The binder covers a mostly helical surface of a DUF211 domain-containing protein from Thermoproteota, taking in two helical stretches, nearby loops and a little of a strand. Charged side chains lie among hydrophobic ones across this patch.

The target sequence, which may be one domain of the protein: MGILRAVLDVLIPIKGIGIDELSLVLERVRGVEGVNITVKEIDVETESILIVIEGRDIDLKEVERELLNYGGVIHSIDQVISGKKIVEIPEFLYEL

The starting binder, an antibody Fv: VH: QVQLQESGPGLVKPSETLSLTCTVSGFSDKNVMWHWVRQAPGKGLEWLGVIFNDGDTLYNTPFTSRLTISVDTSKNQFSLKLSSVTAADTAVYYCARYDYGANYHWGQGTLVTVSS VL: EIVLTQSPDFQSVTPKEKVTITCRASQSVIKSLHWYQQKPDQSPKLLIKHGSELESGIPSRFSGSGSGTDFTLTINSLEAEDAATYYCQQNQGARLTFGQGTKLEIK

Backbone model:
């Protein structure tokens, strides 16, 4: 029950925490079982990162609060999967 | 550029409600956290609670039954109410704004004395 | 609750000497540890954020190190104006706690 996966587009300062340590911060959030952070774009003072969080009954408010502690801002929520199991996007929709 | 200023009564009677306001120049309720912290005379810093952009709050455990933190974006203010005060609540009260990158905007502090 | 324990509680120091203050967290805060300076009748002033990042406008004689549970604030050549009380503070999970403070006085 609850959120099983969320995909977050996040803007965060280059200075401060690295994505390696940030992943550990998010791993501690209630309901989180795995974290993947990928850098999409780097600017002079900030970077855009894609955060994939998987687990069971993930507390997205706590995720946002932890990101704010390091200056991270959720720019958009690109995917949410909820329920008892992950339902993937059918392969034929990738071409859209 | 961001400035915070606490205001409110400097004297509160025991059992009454302590009420403080933090006025913010250049107020923004986007991507920030608003904290209240206090310091009893000669003592260390004690966190009271925080309010987020969405109005959600977290209170330090000893204060959960007595503390209310709120924000009024139309007035560029956030406020603290602490009910049923005793002499132990005498302290300098600080508001603080934590925004993008760090918690680095503190008010000047205001002394509140709880006395008959 | 994450408890922060500073050491020492008090230190009397000579100008130009190196001063080291430690902060130990009861559980890992990863990088969510910050250092403040507070002078009498003033609000706390941020010195170091995220363990080691020097705040803008703070003299380079101040530095911080550590991650996890053990953090250190260093003043590399103490000046008279550095006489103050120093606090560590953590904000993991948006809940703040502060160390008990370290008071530095000039001999």
């Amino acid at each position: 029950m609850g959120i099983l996966r969320a995909v977050l587009d996040v803007l965060i300062p280059i200075k401060g925490i690295g994505i390696d340590e940030l992943s550990l911060v998010l791993e501690r959030v209630r309901g989180v079982e795995g974290v993947n952070i990928t850098v999409k774009e780097i600017d002079v003072e900030t970077e855009s990162i894609l955060i994939v969080i998987e687990g069971r009954d993930i507390d997205l408010k706590e995720v946002e609060r932890e990101l704010l502690n390091y200056g991270g801002v959720i720019h958009s929520i690109d995917q949410v999967i909820s329920g008892k199991k992950i339902v993937e996007i059918p392969e034929f929709l990738y071409e859209l | 550029q961001v400035q915070l200023q606490e205001s409110g009564p400097g004297l509160v009677k025991p059992s009454e409600t302590l009420s403080l306001t933090c006025t913010v120049s250049g107020f923004s309720d986007k991507n920030v956290m608003w904290h209240w912290v206090r310091q009893a005379p000669g003592k260390g810093l004690e966190w009271l609670g925080v309010i987020f952009n969405d109005g959600d709050t977290l209170y330090n455990t000893p204060f959960t039954s007595r503390l209310t933190i709120s924000v009024d974006t139309s007035k560029n203010q956030f406020s603290l109410k602490l009910s049923s005060v005793t002499a132990a609540d005498t302290a300098v009260y600080y508001c603080a704004r934590y925004d993008y990158g760090a918690n680095y905007h503190w008010g000047q502090g205001t002394l509140v004395t709880v006395s008959s | 609750e994450i408890v922060l324990t500073q050491s020492p509680d008090f230190q009397s120091v000579t100008p130009k000497e190196k001063v080291t203050i430690t902060c130990r967290a009861s559980q890992s805060v990863i990088k969510s540890l910050h250092w403040y300076q507070q002078k009498p009748d003033q609000s706390p002033k941020l010195l170091i954020k995220h363990g080691s990042e020097l705040e803008s406008g703070i003299p380079s004689r101040f530095s911080g190190s550590g991650s996890g549970t053990d953090f250190t604030l260093t003043i590399n050549s103490l000046e008279a104006e550095d006489a103050a009380t120093y606090y560590c503070q953590q904000n993991q999970g948006a809940r703040l706690t502060f160390g008990q403070g370290t008071k530095l006085e000039i001999k």

Binder residues are marked HC for the heavy chain or LC for the light chain, and unmarked residues belong to the target. Numbering runs sequentially along each chain and follows no antibody scheme. All structures and outcomes here are predictions, with no experimental measurements behind them. Each mutant is built on and compared with the template, meaning the best design so far.

## Mutant 1

How would you characterise the impact of HC D56P, HC L58V and LC S28R on the bound state? It is predicted to be greatly destabilised, and the template stays.

In the template, HC D56 forms salt bridges with K61 and R65, the LC S28 backbone hydrogen-bonds to R28, and HC L58 has no steady contact. The mutant cannot be placed reliably on the target. Losing an acid and putting an arginine near R28 could both hurt, but their effects cannot be separated.

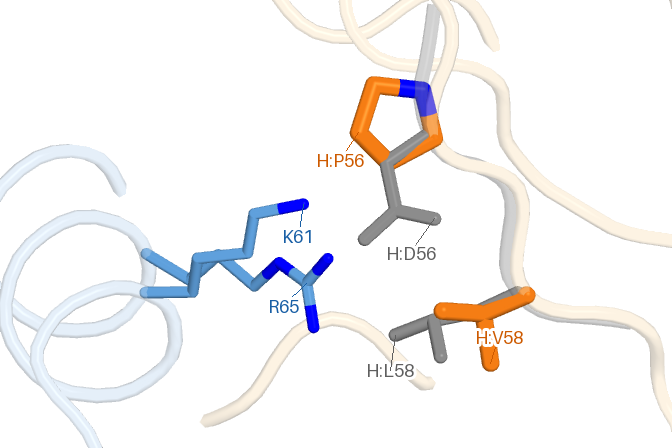
HC D56P and HC L58V are overlaid on the template's pose near K61 and R65, with old side chains gray, new ones orange and target residues blue. Only one of the repeated predictions is pictured each time, with dashes for its possible hydrogen bonds; only those that persist from model to model count as bonds in the text.

## Mutant 2

If HC Y100L is introduced, does binding go down? No, predicted binding holds about steady, and the template is kept.

HC Y100, in CDR-H3, rests against G71 and V73, and leucine does the same. This suggests that the contact needs neither the aromatic ring nor its hydroxyl.

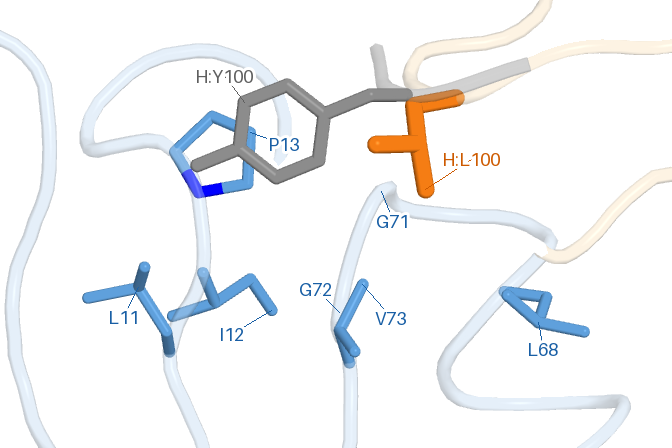
HC Y100L is shown with target residues including L68, G71 and V73.

## Mutant 3

Are HC F52I, HC Y100N and LC S32K likely to strengthen binding? No, they are expected to weaken it greatly, and none is retained.

The template sets HC F52 against R65 and HC Y100 against G71 and V73, while LC S32 hydrogen-bonds to Y70 through both backbone and side chain. No dependable pose emerges for the mutant. Poorer nonpolar packing and a lysine too long for the serine's place are both possible causes.

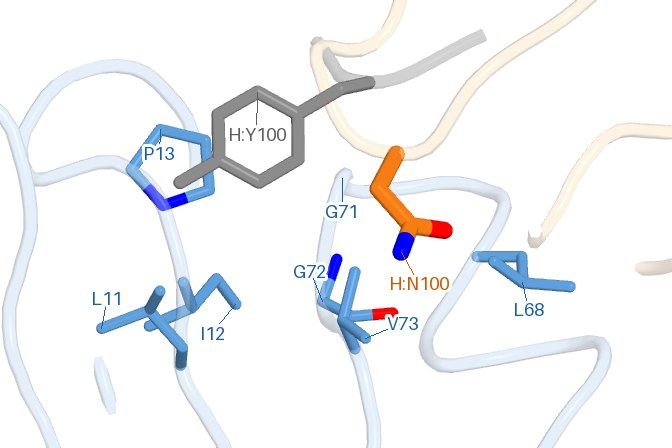
HC Y100N is overlaid on the template's pose, with L68, G71 and V73 among the residues drawn.

## Mutant 4

Do HC D54E, HC D56E and LC Q92R disrupt association with the target? Yes, modelled association is severely disrupted, so the template stands.

Both HC aspartates pair with K61, HC D56 also reaches R65, and LC Q92 hydrogen-bonds to R28. The mutant's contacts are uncertain. Glutamates keep the charge but may carry it too far, and the new arginine may repel R28.

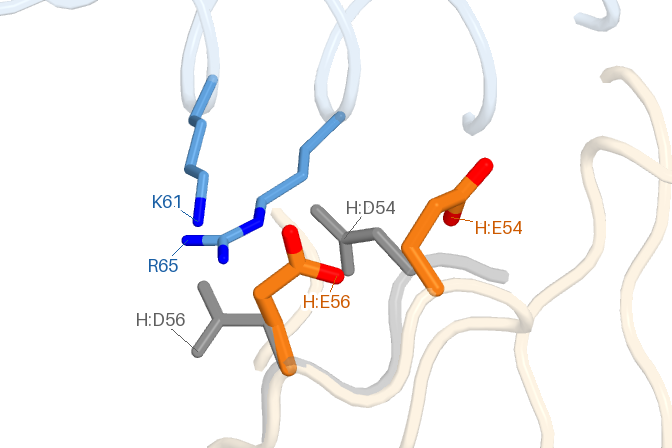
HC D54E and HC D56E are laid onto the template's pose beside K61 and R65.

## Mutant 5

Is LC S28W bad news for binding? Yes, predicted binding suffers, and the serine stays.

LC S28, in CDR-L1, meets R28 through its backbone, which tryptophan could in principle also do. The large ring may be hard to accommodate, but the modelled pose is too uncertain to show this.

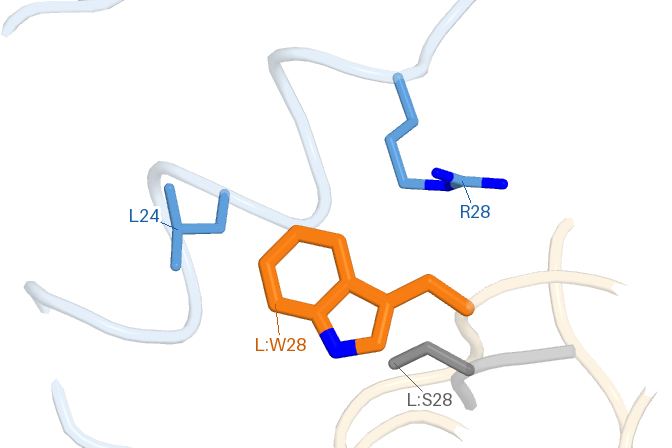
LC S28W is shown with L24 and R28.

## Mutant 6

Would the LC S28D mutant bind more weakly than the template, or more strongly? Probably neither: the two are computed to be roughly equal, and the template is unchanged.

Aspartate keeps the backbone hydrogen bond to R28 and adds packing and a salt bridge with it. However, LC Q92 loses its hydrogen bond to that same arginine, so gain and loss may cancel.

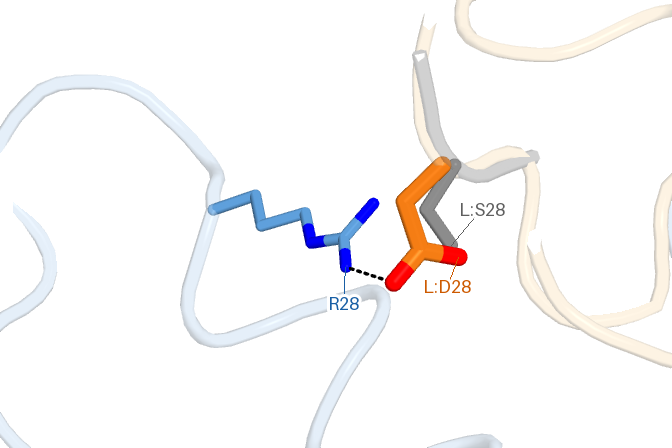
LC S28D is shown beside R28.

## Mutant 7

What is the impact of LC I30M on the bound state? It is strongly destabilised in the prediction, and the replacement is dropped.

LC I30 nestles against E21, L24, V25 and R28 along one helix face. With methionine, no trustworthy pose is found. Both residues are hydrophobic, so the compact, branched shape of isoleucine probably fits better than a long, flexible chain.

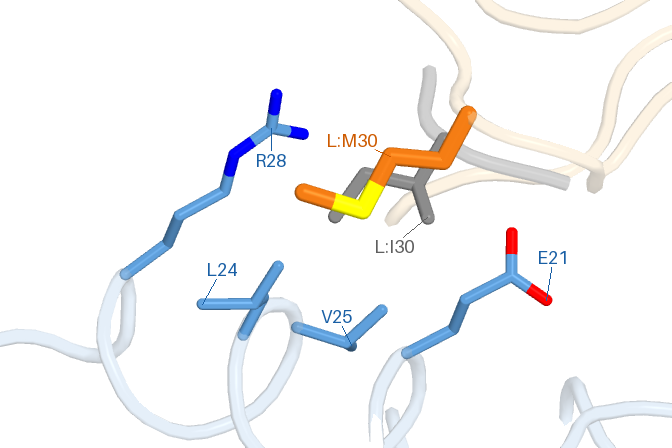
LC I30M is shown with E21, L24, V25 and R28.

## Mutant 8

With HC Y100L, LC S32F and LC H50F, does binding go down? Yes, predicted binding drops sharply, leaving the template in place.

LC S32 hydrogen-bonds to Y70, while LC H50 lies against that ring and bonds to the N69 backbone. Phenylalanine side chains cannot supply those hydrogen bonds. The mutant's pose is unresolved, but HC Y100L is about neutral alone, which points toward one or both LC replacements.

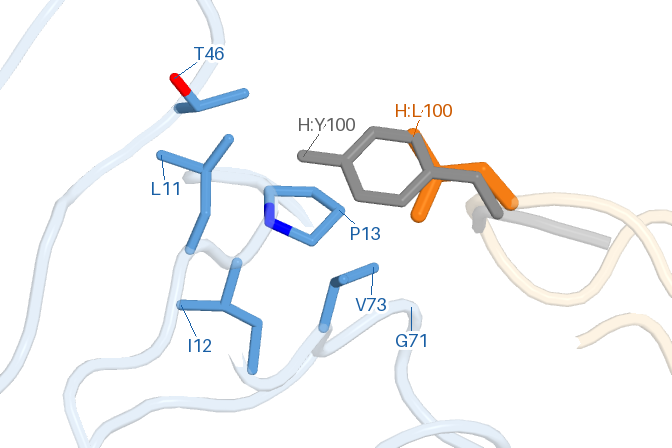
HC Y100L is overlaid on the template's pose, with target residues including G71 and V73.

## Mutant 9

Is LC V29D likely to strengthen binding? No, it is predicted to weaken it greatly, and valine remains.

LC V29 only grazes Y70, and the mutant has no reliable pose, so contacts do not explain the size of the loss. Valine may support CDR-L1 from within, where a charge would be poorly tolerated.

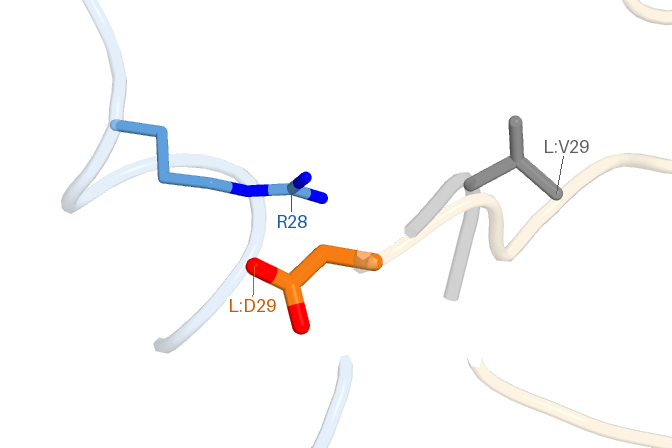
LC V29D is shown with R28.

## Mutant 10

Does HC Y100I disrupt association with the target? No, modelled association is promoted, and this mutant becomes the template.

Where tyrosine touches G71 and V73, isoleucine sits against L68 and G71, and HC M33 loses its contact with L68. Since leucine brings no such gain, the benefit probably comes from shape, with isoleucine branching closer to the backbone.

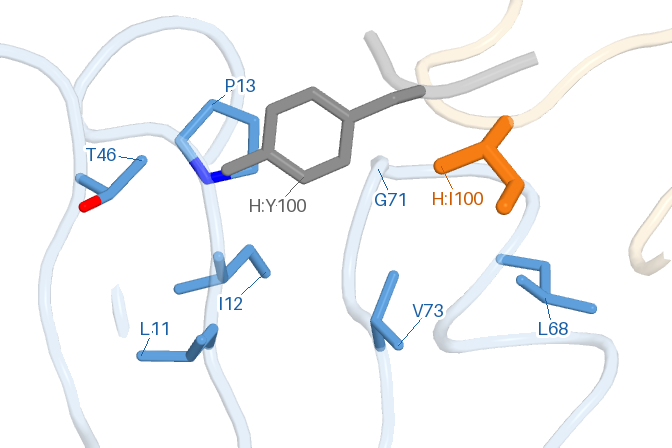
HC Y100I is shown with target residues including L68, G71 and V73.

## Mutant 11

Does HC Y98Q spell trouble for binding? No, predicted binding rises, and the replacement joins HC Y100I in the template.

HC Y98 contacts L68 and N69 in the starting design, but has no steady partner once HC I100 is present. Glutamine merely brushes N69, so direct contacts explain little. A smaller polar side chain may simply be easier to accommodate than an unengaged ring.

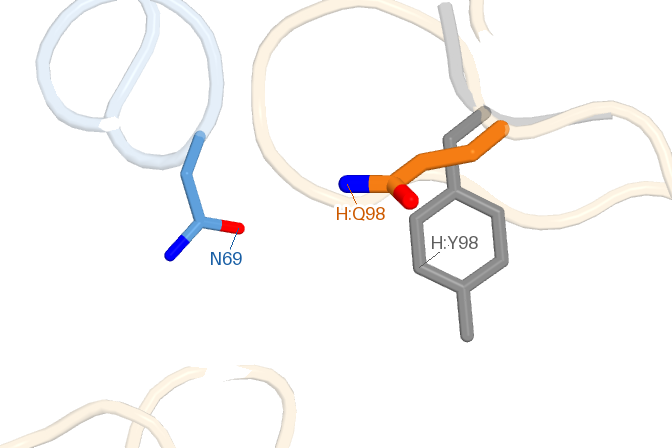
HC Y98Q is shown beside N69.

## Mutant 12

Would a mutant with HC A102V, LC N91D and LC G93Y bind more weakly than the template, or more strongly? Much more weakly, by prediction, so it is set aside.

In the template, the HC A102 backbone and LC N91 hydrogen-bond to N69, and the LC G93 backbone bonds to E66. The mutant adopts a different pose: HC V102 has no steady contact, LC D91 skims T38, and LC Y93 lies against V39 and I42. Added bulk or charge may make the original fit untenable.

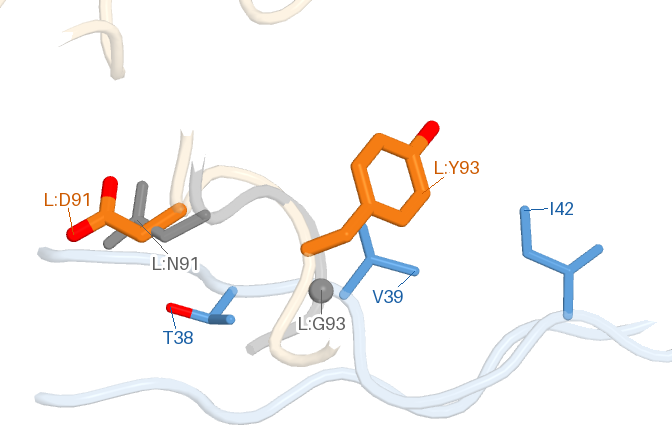
LC G93Y and LC N91D are shown with T38, V39 and I42, with the template laid onto the mutant's pose.

## Mutant 13

How do HC L58N, HC A102S and LC Q92S affect the bound state? It is predicted to be stabilised, and all three enter the template.

HC S102 keeps alanine's backbone bond with N69 and adds a side-chain hydrogen bond to the N69 backbone. HC Q98 now bonds to N69 too, and LC N91 switches from its side chain to its backbone to bond there. HC N58, like leucine, has no steady contact, and LC S92 only brushes E66, whereas glutamine also grazes R28. The richer network around N69 is a plausible cause, although no replacement is tested alone.

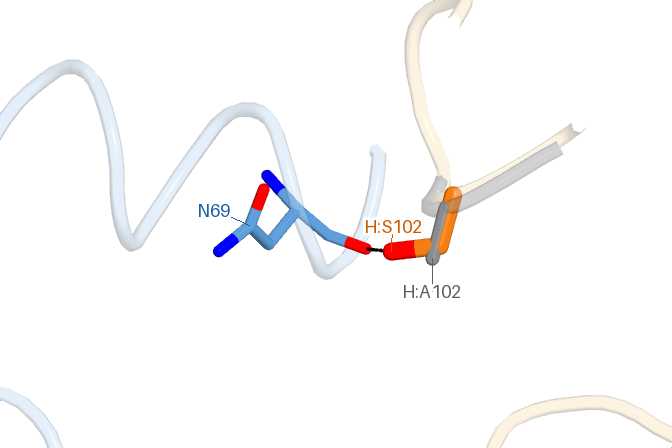
HC A102S is shown beside N69.

## Mutant 14

If HC N31Y, HC F52Q and LC S28Y are introduced, does binding go down? Yes, computed binding drops, and the template is kept.

HC Y31 retains the contact with L68 and adds V73, HC Q52 trades packing against R65 for a hydrogen bond, and LC Y28 loses the backbone bond to R28. The salt bridges from HC D54 to R65 and from HC D56 to K61 disappear, the latter leaving only packing, and LC I30 parts from R28. These losses seem to outweigh the gains.

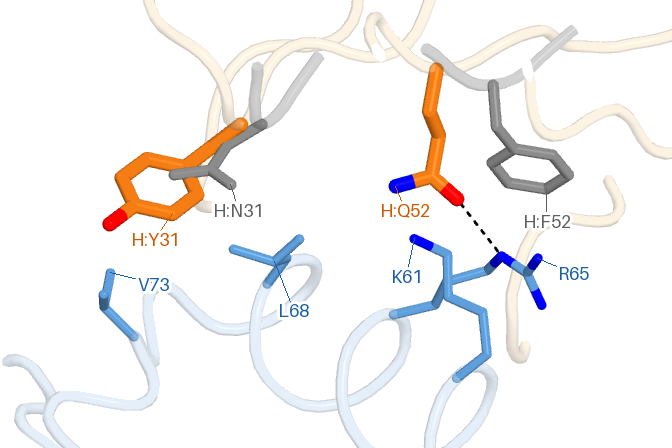
HC N31Y and HC F52Q are shown with K61, R65, L68 and V73.

## Mutant 15

Are HC D54N, LC S28T and LC I30L likely to strengthen binding? No, they are expected to weaken it greatly, and none is carried forward.

Neutral HC N54 loses aspartate's salt bridges with K61 and R65. LC T28 keeps the backbone bond to R28, while LC L30 holds L24, V25 and R28 but loses E21. Contacts from HC M33 to R65, LC K31 to Y70 and LC S67 to E21 also vanish. Lost charge and altered shape may both contribute.

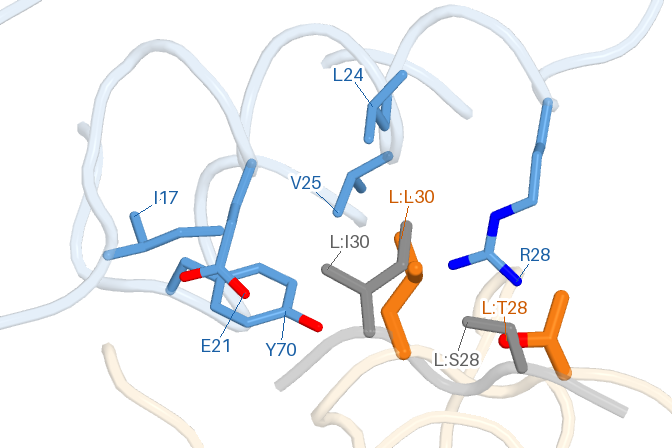
LC I30L and LC S28T are shown with target residues including E21, L24, V25 and R28.

## What this target wants

The best design overall is mutant 13, which carries HC L58N, HC Y98Q, HC Y100I, HC A102S and LC Q92S. It is predicted to bind far better than the start, with a confidently modelled interface.

Its sequence: VH: QVQLQESGPGLVKPSETLSLTCTVSGFSDKNVMWHWVRQAPGKGLEWLGVIFNDGDTNYNTPFTSRLTISVDTSKNQFSLKLSSVTAADTAVYYCARQDIGSNYHWGQGTLVTVSS VL: EIVLTQSPDFQSVTPKEKVTITCRASQSVIKSLHWYQQKPDQSPKLLIKHGSELESGIPSRFSGSGSGTDFTLTINSLEAEDAATYYCQQNSGARLTFGQGTKLEIK

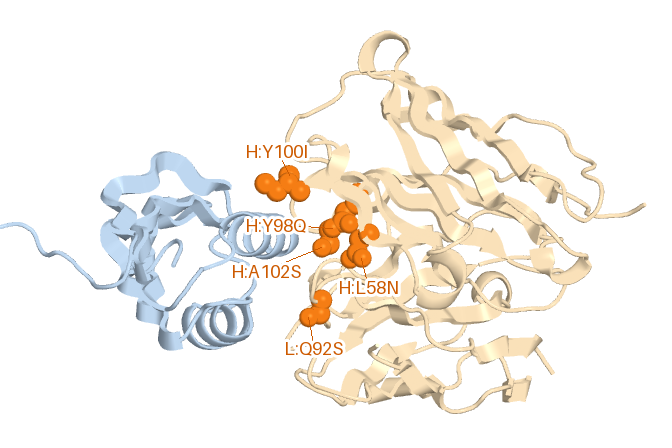
The whole final complex shows the target in pale blue and the binder in pale orange, with side chains that differ from the start as orange spheres.

The predictions favor aspartates at HC 54 and HC 56 facing K61 and R65, with HC F52 against R65. They favor isoleucine at two packing sites: LC 30 along the helix from E21 to R28, and HC 100 against L68 and G71. Around N69 and Y70, they favor small or medium polar residues that can hydrogen-bond, namely HC Q98, HC S102, LC S32, LC H50 and LC N91.

Single replacements argue against tryptophan at LC 28, aspartate at LC 29 and methionine at LC 30. Combined replacements suggest, less certainly, that a binder should also avoid altering the HC aspartate pair or putting bulky side chains at LC 32, LC 93 and HC 102.